Researcher: The target is ribonuclease VapC from the Microgenomates group, and the binder is a 75-residue minibinder. These are the starting sequences.
Target: MKRYQFDSDVIIWHLRGNGQIRNYLETLPEIFISIITIGEVYQGVRNKIELQVAKRFVSKSIAYPVNSAISFQAINLIEKYTLSNGLLTMDAVIAATALETNRILVTGNIKHFKVIRGLKVVDWRDLIN
Starting binder: PYDPFPREEREFLREFARLNAEGRLTRRRELAAQVFLDVAGHLAPPAGFGRIDPRSFVDEESVEAFIDRLREALS

Folding the sequences together gives this model.
């Protein structure tokens, strides 16, 4: 069984009632995210109703911490990709988490992550077909 | 809900503080701690965690004070 990590944009689409994403996510036994994805989701909500739905969704998710292995990997990624591709620290942490946990990163921002060697990335639209 | 301060994050910072106090801190550990502080600053921008110098972690008290501040900011 493939093991996924979900980026914040996927969760935001879910909160806003995208039926295809919602139906797909409801089939999964677990939703794995980086702990920083929680912050990105909360910063992306537009009102208190969305925030409450987001908090409920997050409470059922597995939020993976930023530990020393992820920190060191994020540094390596920043060294490799910040000058060439503008890789930002939080994207490096997200990518490092997926690499260290051997998970496929699910995102709508494929172009941000596809340049990272060794990282498996899939567009959420490809999972729901 | 999720635990925003799992044992691994706390243990990372405690070990960092011990090495810092012993004068055994490496450049790579300093950079890794900075990533963690940047993450905390991303999660709670008004609290200013991204501006904290990781060398301020010198003992368990300084680590626990940071963890308490982060927990409060995220609550």
How does the starting design sit?

Modeller: Two binder helices lie on a mostly helical face of the target. On helix 1, Y2 rests against the target's I38 and V58, P6 against P65 and F12 against S68. On helix 2, R28 and A32 meet F72, L31 and V35 meet I75, and F36 and V39 meet V66. H42, near the end of helix 2, touches I36, E40 and M90, and its backbone hydrogen-bonds to Q43. All of this is computed, not measured: a structure prediction model's score for the interface, rather than a lab assay, decides whether an edit counts as better or worse. Real binding is unknown.

Researcher: The first variant makes two edits on helix 2, R29N and V35I. What happens?

Modeller: The pair is predicted to improve binding, so both edits enter the template. R29 only grazes F72, and N29 has no steady contact. I35 is slightly larger than valine but keeps the same neighbours, S71 and I75. The contacts don't explain the gain or say which edit brings it.

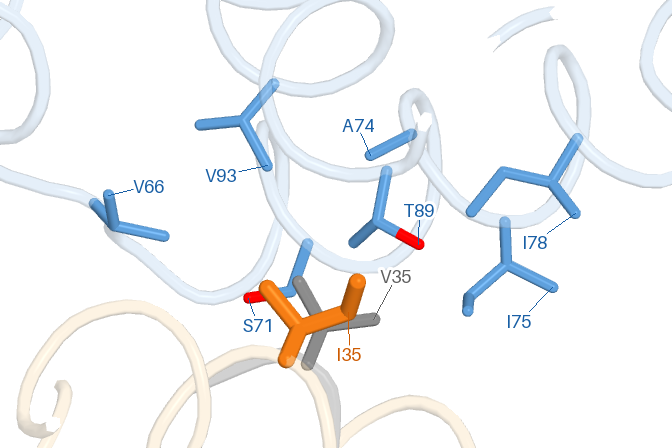
V35I in close-up, with the old side chain gray, the new one orange and the target's V66, S71, A74, I75, I78, T89 and V93 blue. Each close-up shows one of several predicted models, with close polar atoms joined by dashes; the discussion ignores those that don't recur across predictions.

Researcher: Next is a single edit on helix 1, E9D. Does the shorter acid matter?

Modeller: It is predicted to be harmless, with binding about the same, and the template keeps E9. E9 lies against the target's V66 and N67, while D9 makes only light contact with P65, V66 and N67. Both side chains are negatively charged, which may be why so little changes.

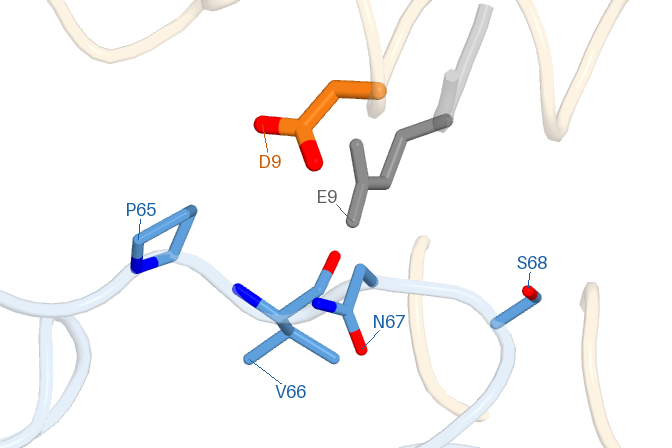
E9D in close-up, with the target's P65, V66, N67 and S68.

Researcher: Now N29M and H42F together, both on helix 2.

Modeller: The modelled interaction gets stronger, and the template takes both. M29 just brushes F72, where N29 had no steady contact. H42 touches E40 and M90, whereas F42 reaches I36, G39, E40, Q43 and M90. A nonpolar aromatic ring probably suits I36 and M90 better than histidine does, though the two edits aren't separated.

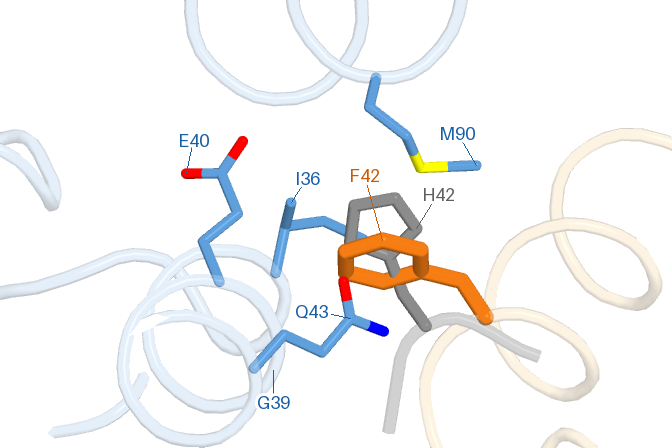
H42F in close-up, with the target's I36, G39, E40, Q43 and M90.

Researcher: What about A32Q with D38E, still on helix 2?

Modeller: This variant is predicted to impair binding, and the template stays as it is. A32 sits against F72. Q32 gives that up for a hydrogen bond to S71, and E38 grazes T89 and M90. Elsewhere E9 gains a hydrogen bond to S68, but F12 loses its contact there. Perhaps the new polar contacts don't repay the lost nonpolar one at F72.

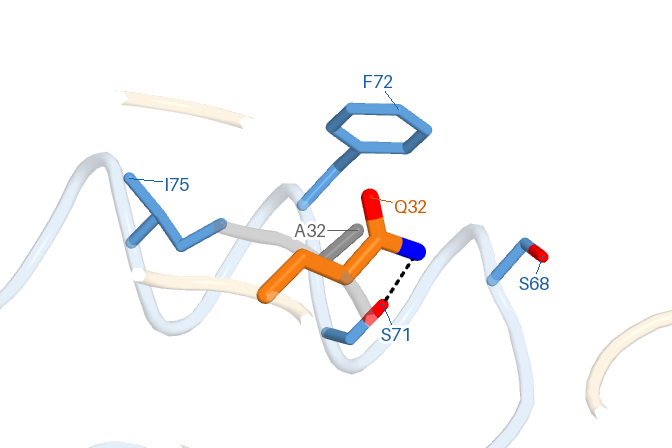
A32Q in close-up, with the target's S68, S71, F72 and I75.

Researcher: V58P changes a binder loop. Does it register at all?

Modeller: Yes, it is expected to reduce affinity, and the template keeps V58. Neither side chain has a steady target contact, so the interface doesn't explain the loss. Proline is rigid and may disturb the binder's own loop.

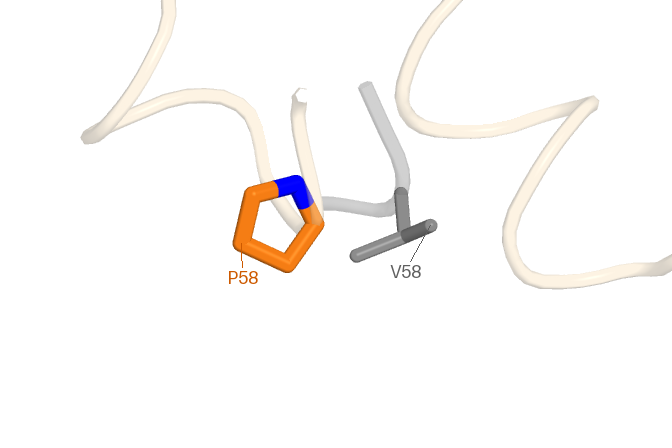
V58P in close-up; no target residue is close enough to be drawn.

Researcher: Two edits at the start of helix 1, then: Y2R and P4D.

Modeller: Together they are predicted to be very harmful, and neither is kept. In the template, Y2 rests against the target's I35 and I38, and P4 lightly touches I35 and P65. The variant has no dependable pose, so no new contacts can be read. Charged side chains are probably a poor match for those isoleucines.

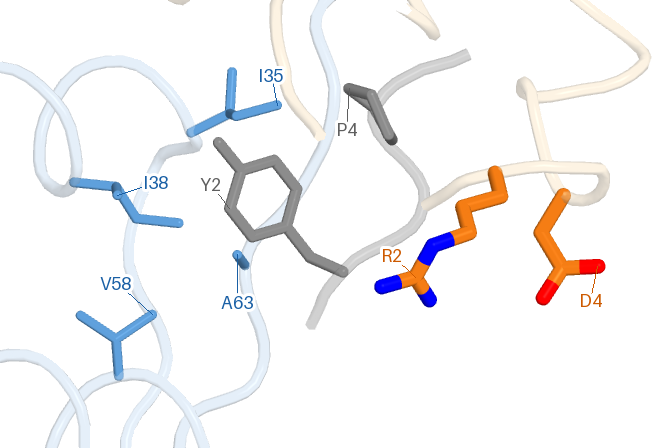
Y2R and P4D, with the variant laid onto the earlier design's pose, near the target's I35, I38, V58 and A63.

Researcher: And A32L with F36M, one helical turn apart?

Modeller: They are predicted to destabilize the complex severely, and the template is unchanged. A32 lies against F72, and F36 makes slight contact with V66 and S71. The variant's pose is too uncertain to show what replaces them. Leucine may be too bulky where alanine sits close to F72, but F36M could equally be to blame.

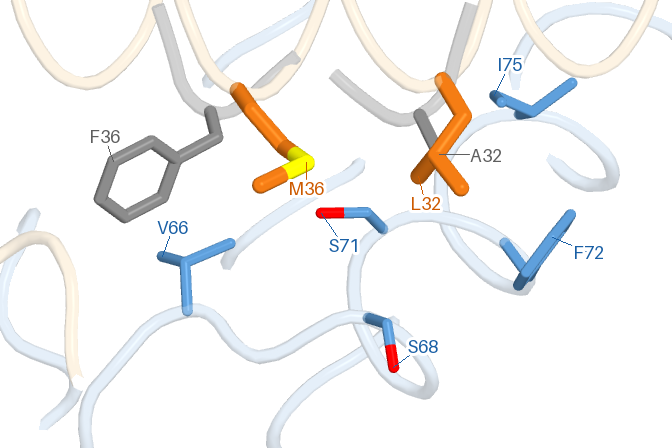
A32L and F36M in close-up, with the target's V66, S68, S71, F72 and I75.

Researcher: P46G is a lone edit in the loop after helix 2. What does it do?

Modeller: It is predicted to be helpful, and G46 joins the template. Neither residue steadily touches the target, but the backbone of F42 now hydrogen-bonds to Q43. Glycine is more flexible than proline, which may let the end of the helix settle, though the contacts only hint at this.

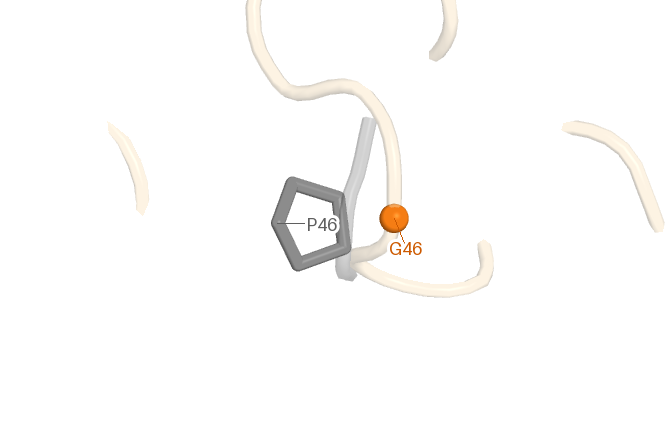
P46G in close-up; no target residue is close enough to be drawn.

Researcher: Next come A32T and V39D.

Modeller: The modelled interaction gets much weaker, so A32 and V39 stay. A32 covers F72, and V39 sits among I36, V66 and M90. The variant gives no trustworthy pose. A negative charge among those three nonpolar residues is a likely problem, though A32T may contribute.

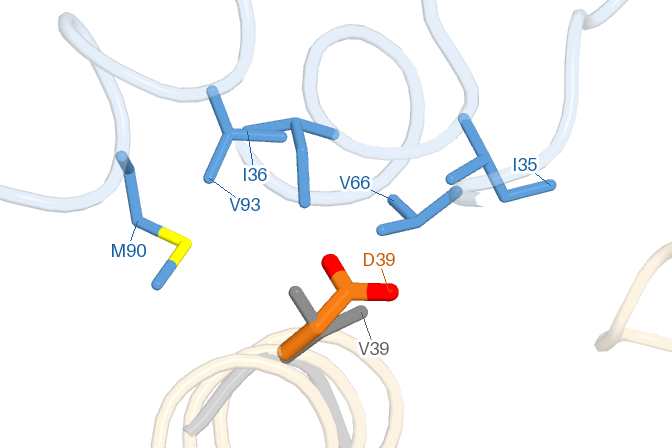
V39D, with the variant laid onto the earlier design's pose, near the target's I35, I36, V66, M90 and V93.

Researcher: How does the template take I35Y plus F42E?

Modeller: Badly: the pair is predicted to impair binding by a wide margin, and neither edit is carried forward. The binder's I35 touches S71 and I75, and F42 spans I36, G39, E40, Q43 and M90. No reliable pose shows what follows. E42 would put a negative charge near the target's own E40, a plausible source of repulsion, but I35Y is not cleared.

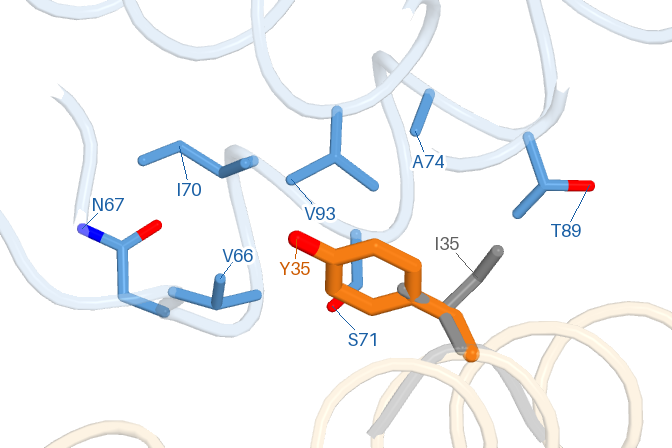
I35Y, with the variant laid onto the earlier design's pose, near the target's V66, N67, I70, S71, A74, T89 and V93.

Researcher: E9Q and V39I look gentler. Are they?

Modeller: No, they are expected to reduce affinity greatly, and the template stands. Q9 keeps N67 and its side chain adds a hydrogen bond to the backbone of S68, while I39 keeps I36, V66 and M90. The one listed loss is the contact between the binder's I35 and S71. That hardly accounts for so large a drop.

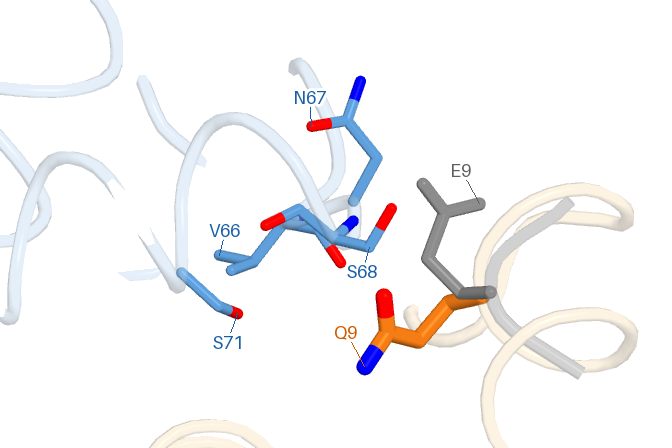
E9Q in close-up, with the target's V66, N67, S68 and S71.

Researcher: Try E9F with I35L.

Modeller: This pair is predicted to be very harmful and is dropped. F9 only skims V66, losing the N67 contact that E9 has. L35 holds S71 but exchanges I75 for V93, and F36 loses N67. Leucine is about as nonpolar as isoleucine, so if position 35 is at fault, fit is a likelier cause than polarity.

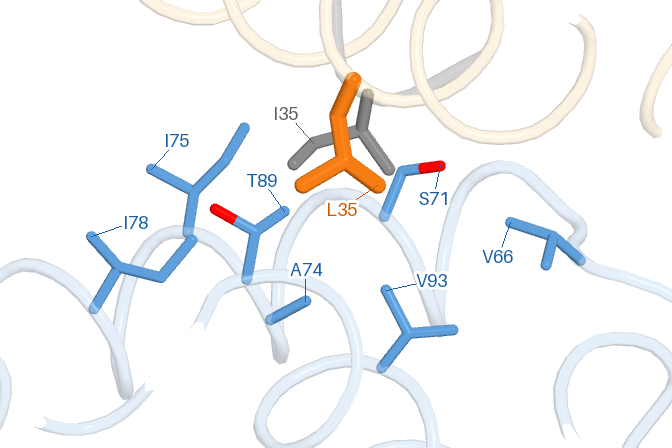
I35L in close-up, with the target's V66, S71, A74, I75, I78, T89 and V93.

Researcher: V39I returns, now paired with L43F near the end of helix 2.

Modeller: Again the complex is predicted to be strongly destabilized, and the template keeps V39 and L43. I39 has the same three neighbours as V39. F43 keeps the target's I35 and adds G39. Meanwhile F12 loses S68, the binder's I35 loses S71 and F36 loses V66. The added bulk may shift the binder away from those residues.

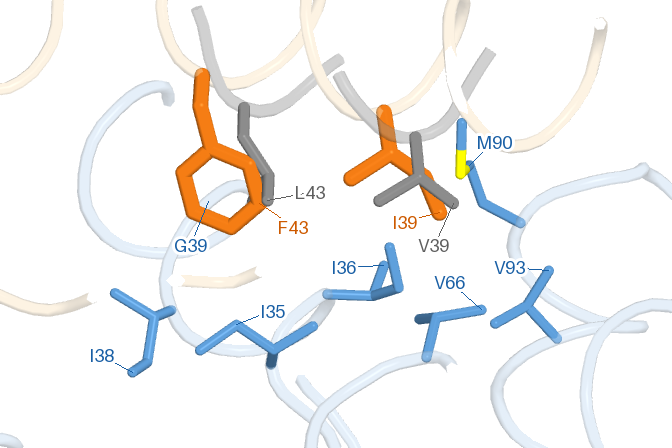
V39I and L43F in close-up, with the target's I35, I36, I38, G39, V66, M90 and V93.

Researcher: What do I35S and L43W give?

Modeller: A much weaker modelled interaction, so both are left out. The binder's I35 rests on S71 and I75, and L43 on the target's I35. The variant has no dependable pose. Serine is small and polar, so it probably offers I75 too little nonpolar surface, but L43W could also be responsible.

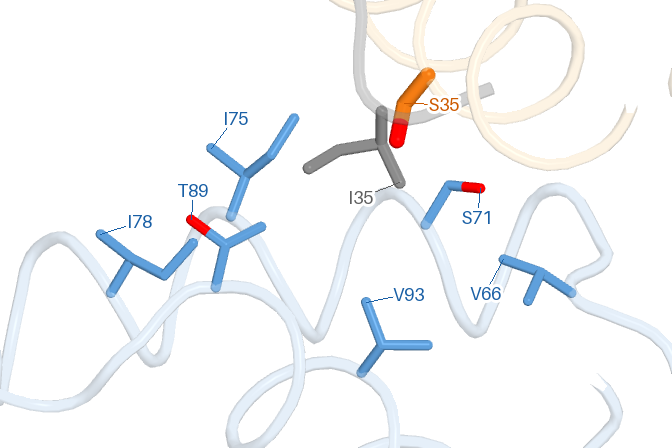
I35S in close-up, with the target's V66, S71, I75, I78, T89 and V93.

Researcher: Now P4S on helix 1 and L31F on helix 2.

Modeller: Binding is predicted to suffer heavily, and the template doesn't change. P4 has a backbone-to-backbone hydrogen bond with V66, while S4 has no steady contact. F31 still meets I75, as L31 does, and E9 loses N67. The lost anchoring around P4 may matter, but the pair leaves that unproven.

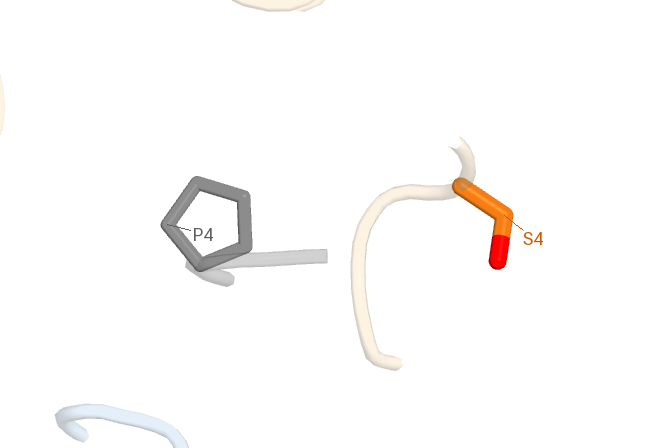
P4S, with the old binder laid onto the new pose; no target residue is close enough to be drawn.

Researcher: P6I comes with I35V, which restores the starting residue at 35. Where does that lead?

Modeller: To a large predicted improvement, and both edits enter the template. P6 touches P65, but I6 has no steady contact. V35 keeps S71 and loses I75. R28 loses a salt bridge with E79, and E9 loses N67. In return, P1 now reaches the target's I38 and V58, and P4 reaches P65. Replacing a rigid proline may let the binder's first residues settle better, but the edits aren't separated.

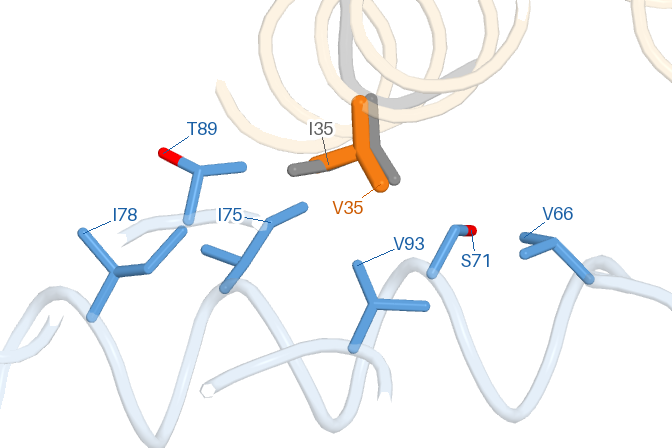
I35V in close-up, with the target's V66, S71, I75, I78, T89 and V93.

Researcher: And Y2I with V39L on that template?

Modeller: They are predicted to be very harmful, so Y2 and V39 remain. I2 just grazes the target's I35 and loses I38, while L39 keeps I36, V66 and M90. R28 regains its salt bridge with E79, and the backbone of A32 hydrogen-bonds to S71. Against that, P1 loses V58, F5 loses V66 and R28 loses F72. Isoleucine lacks tyrosine's aromatic ring, which may leave the first residues less well held.

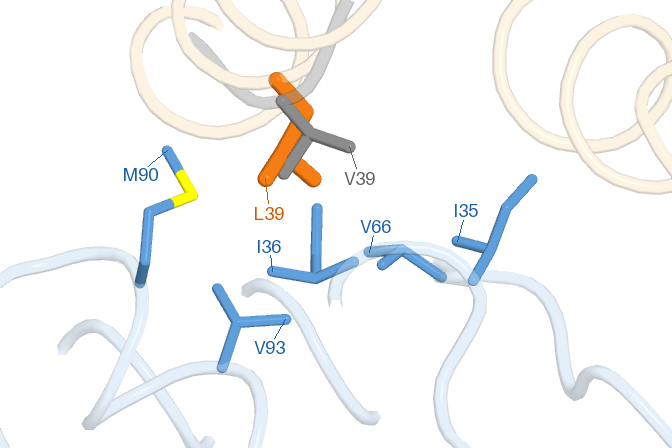
V39L in close-up, with the target's I35, I36, V66, M90 and V93.

Researcher: Which design is best overall?

Modeller: The template from P6I with I35V, predicted to be far better than the start. It differs from the start by P6I, R29M, H42F and P46G, with valine back at 35.
Final binder: PYDPFIREEREFLREFARLNAEGRLTRRMELAAQVFLDVAGFLAPGAGFGRIDPRSFVDEESVEAFIDRLREALS

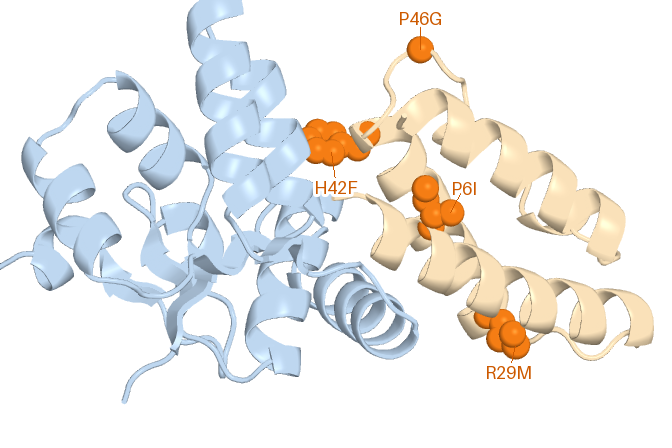
The whole final complex, with the target pale blue, the binder pale orange and the side chains that differ from the start as orange spheres.

Researcher: So what does this target want from a binder?

Modeller: The predictions favor a mostly nonpolar surface along helix 2. That means small A32 against F72, L31 near I75, V35 by S71, F36 over V66 and its neighbours, V39 among I36, V66 and M90, F42 across I36 to M90, and L43 on the target's I35. On helix 1, they favor Y2 against I35 and I38, with P4 and F5 around P65.

Avoid charge at 2, 39 and 42, and larger side chains at 32. Even nonpolar swaps at 39 and 43 fare badly, though always alongside another edit. Position 35 accepts valine or isoleucine in good designs, and no variant shows which is better. E9D alone is harmless, but E9Q and E9F appear only in poor pairs. Loops count too: tested alone, P46G helps and V58P hurts, and neither residue touches the target.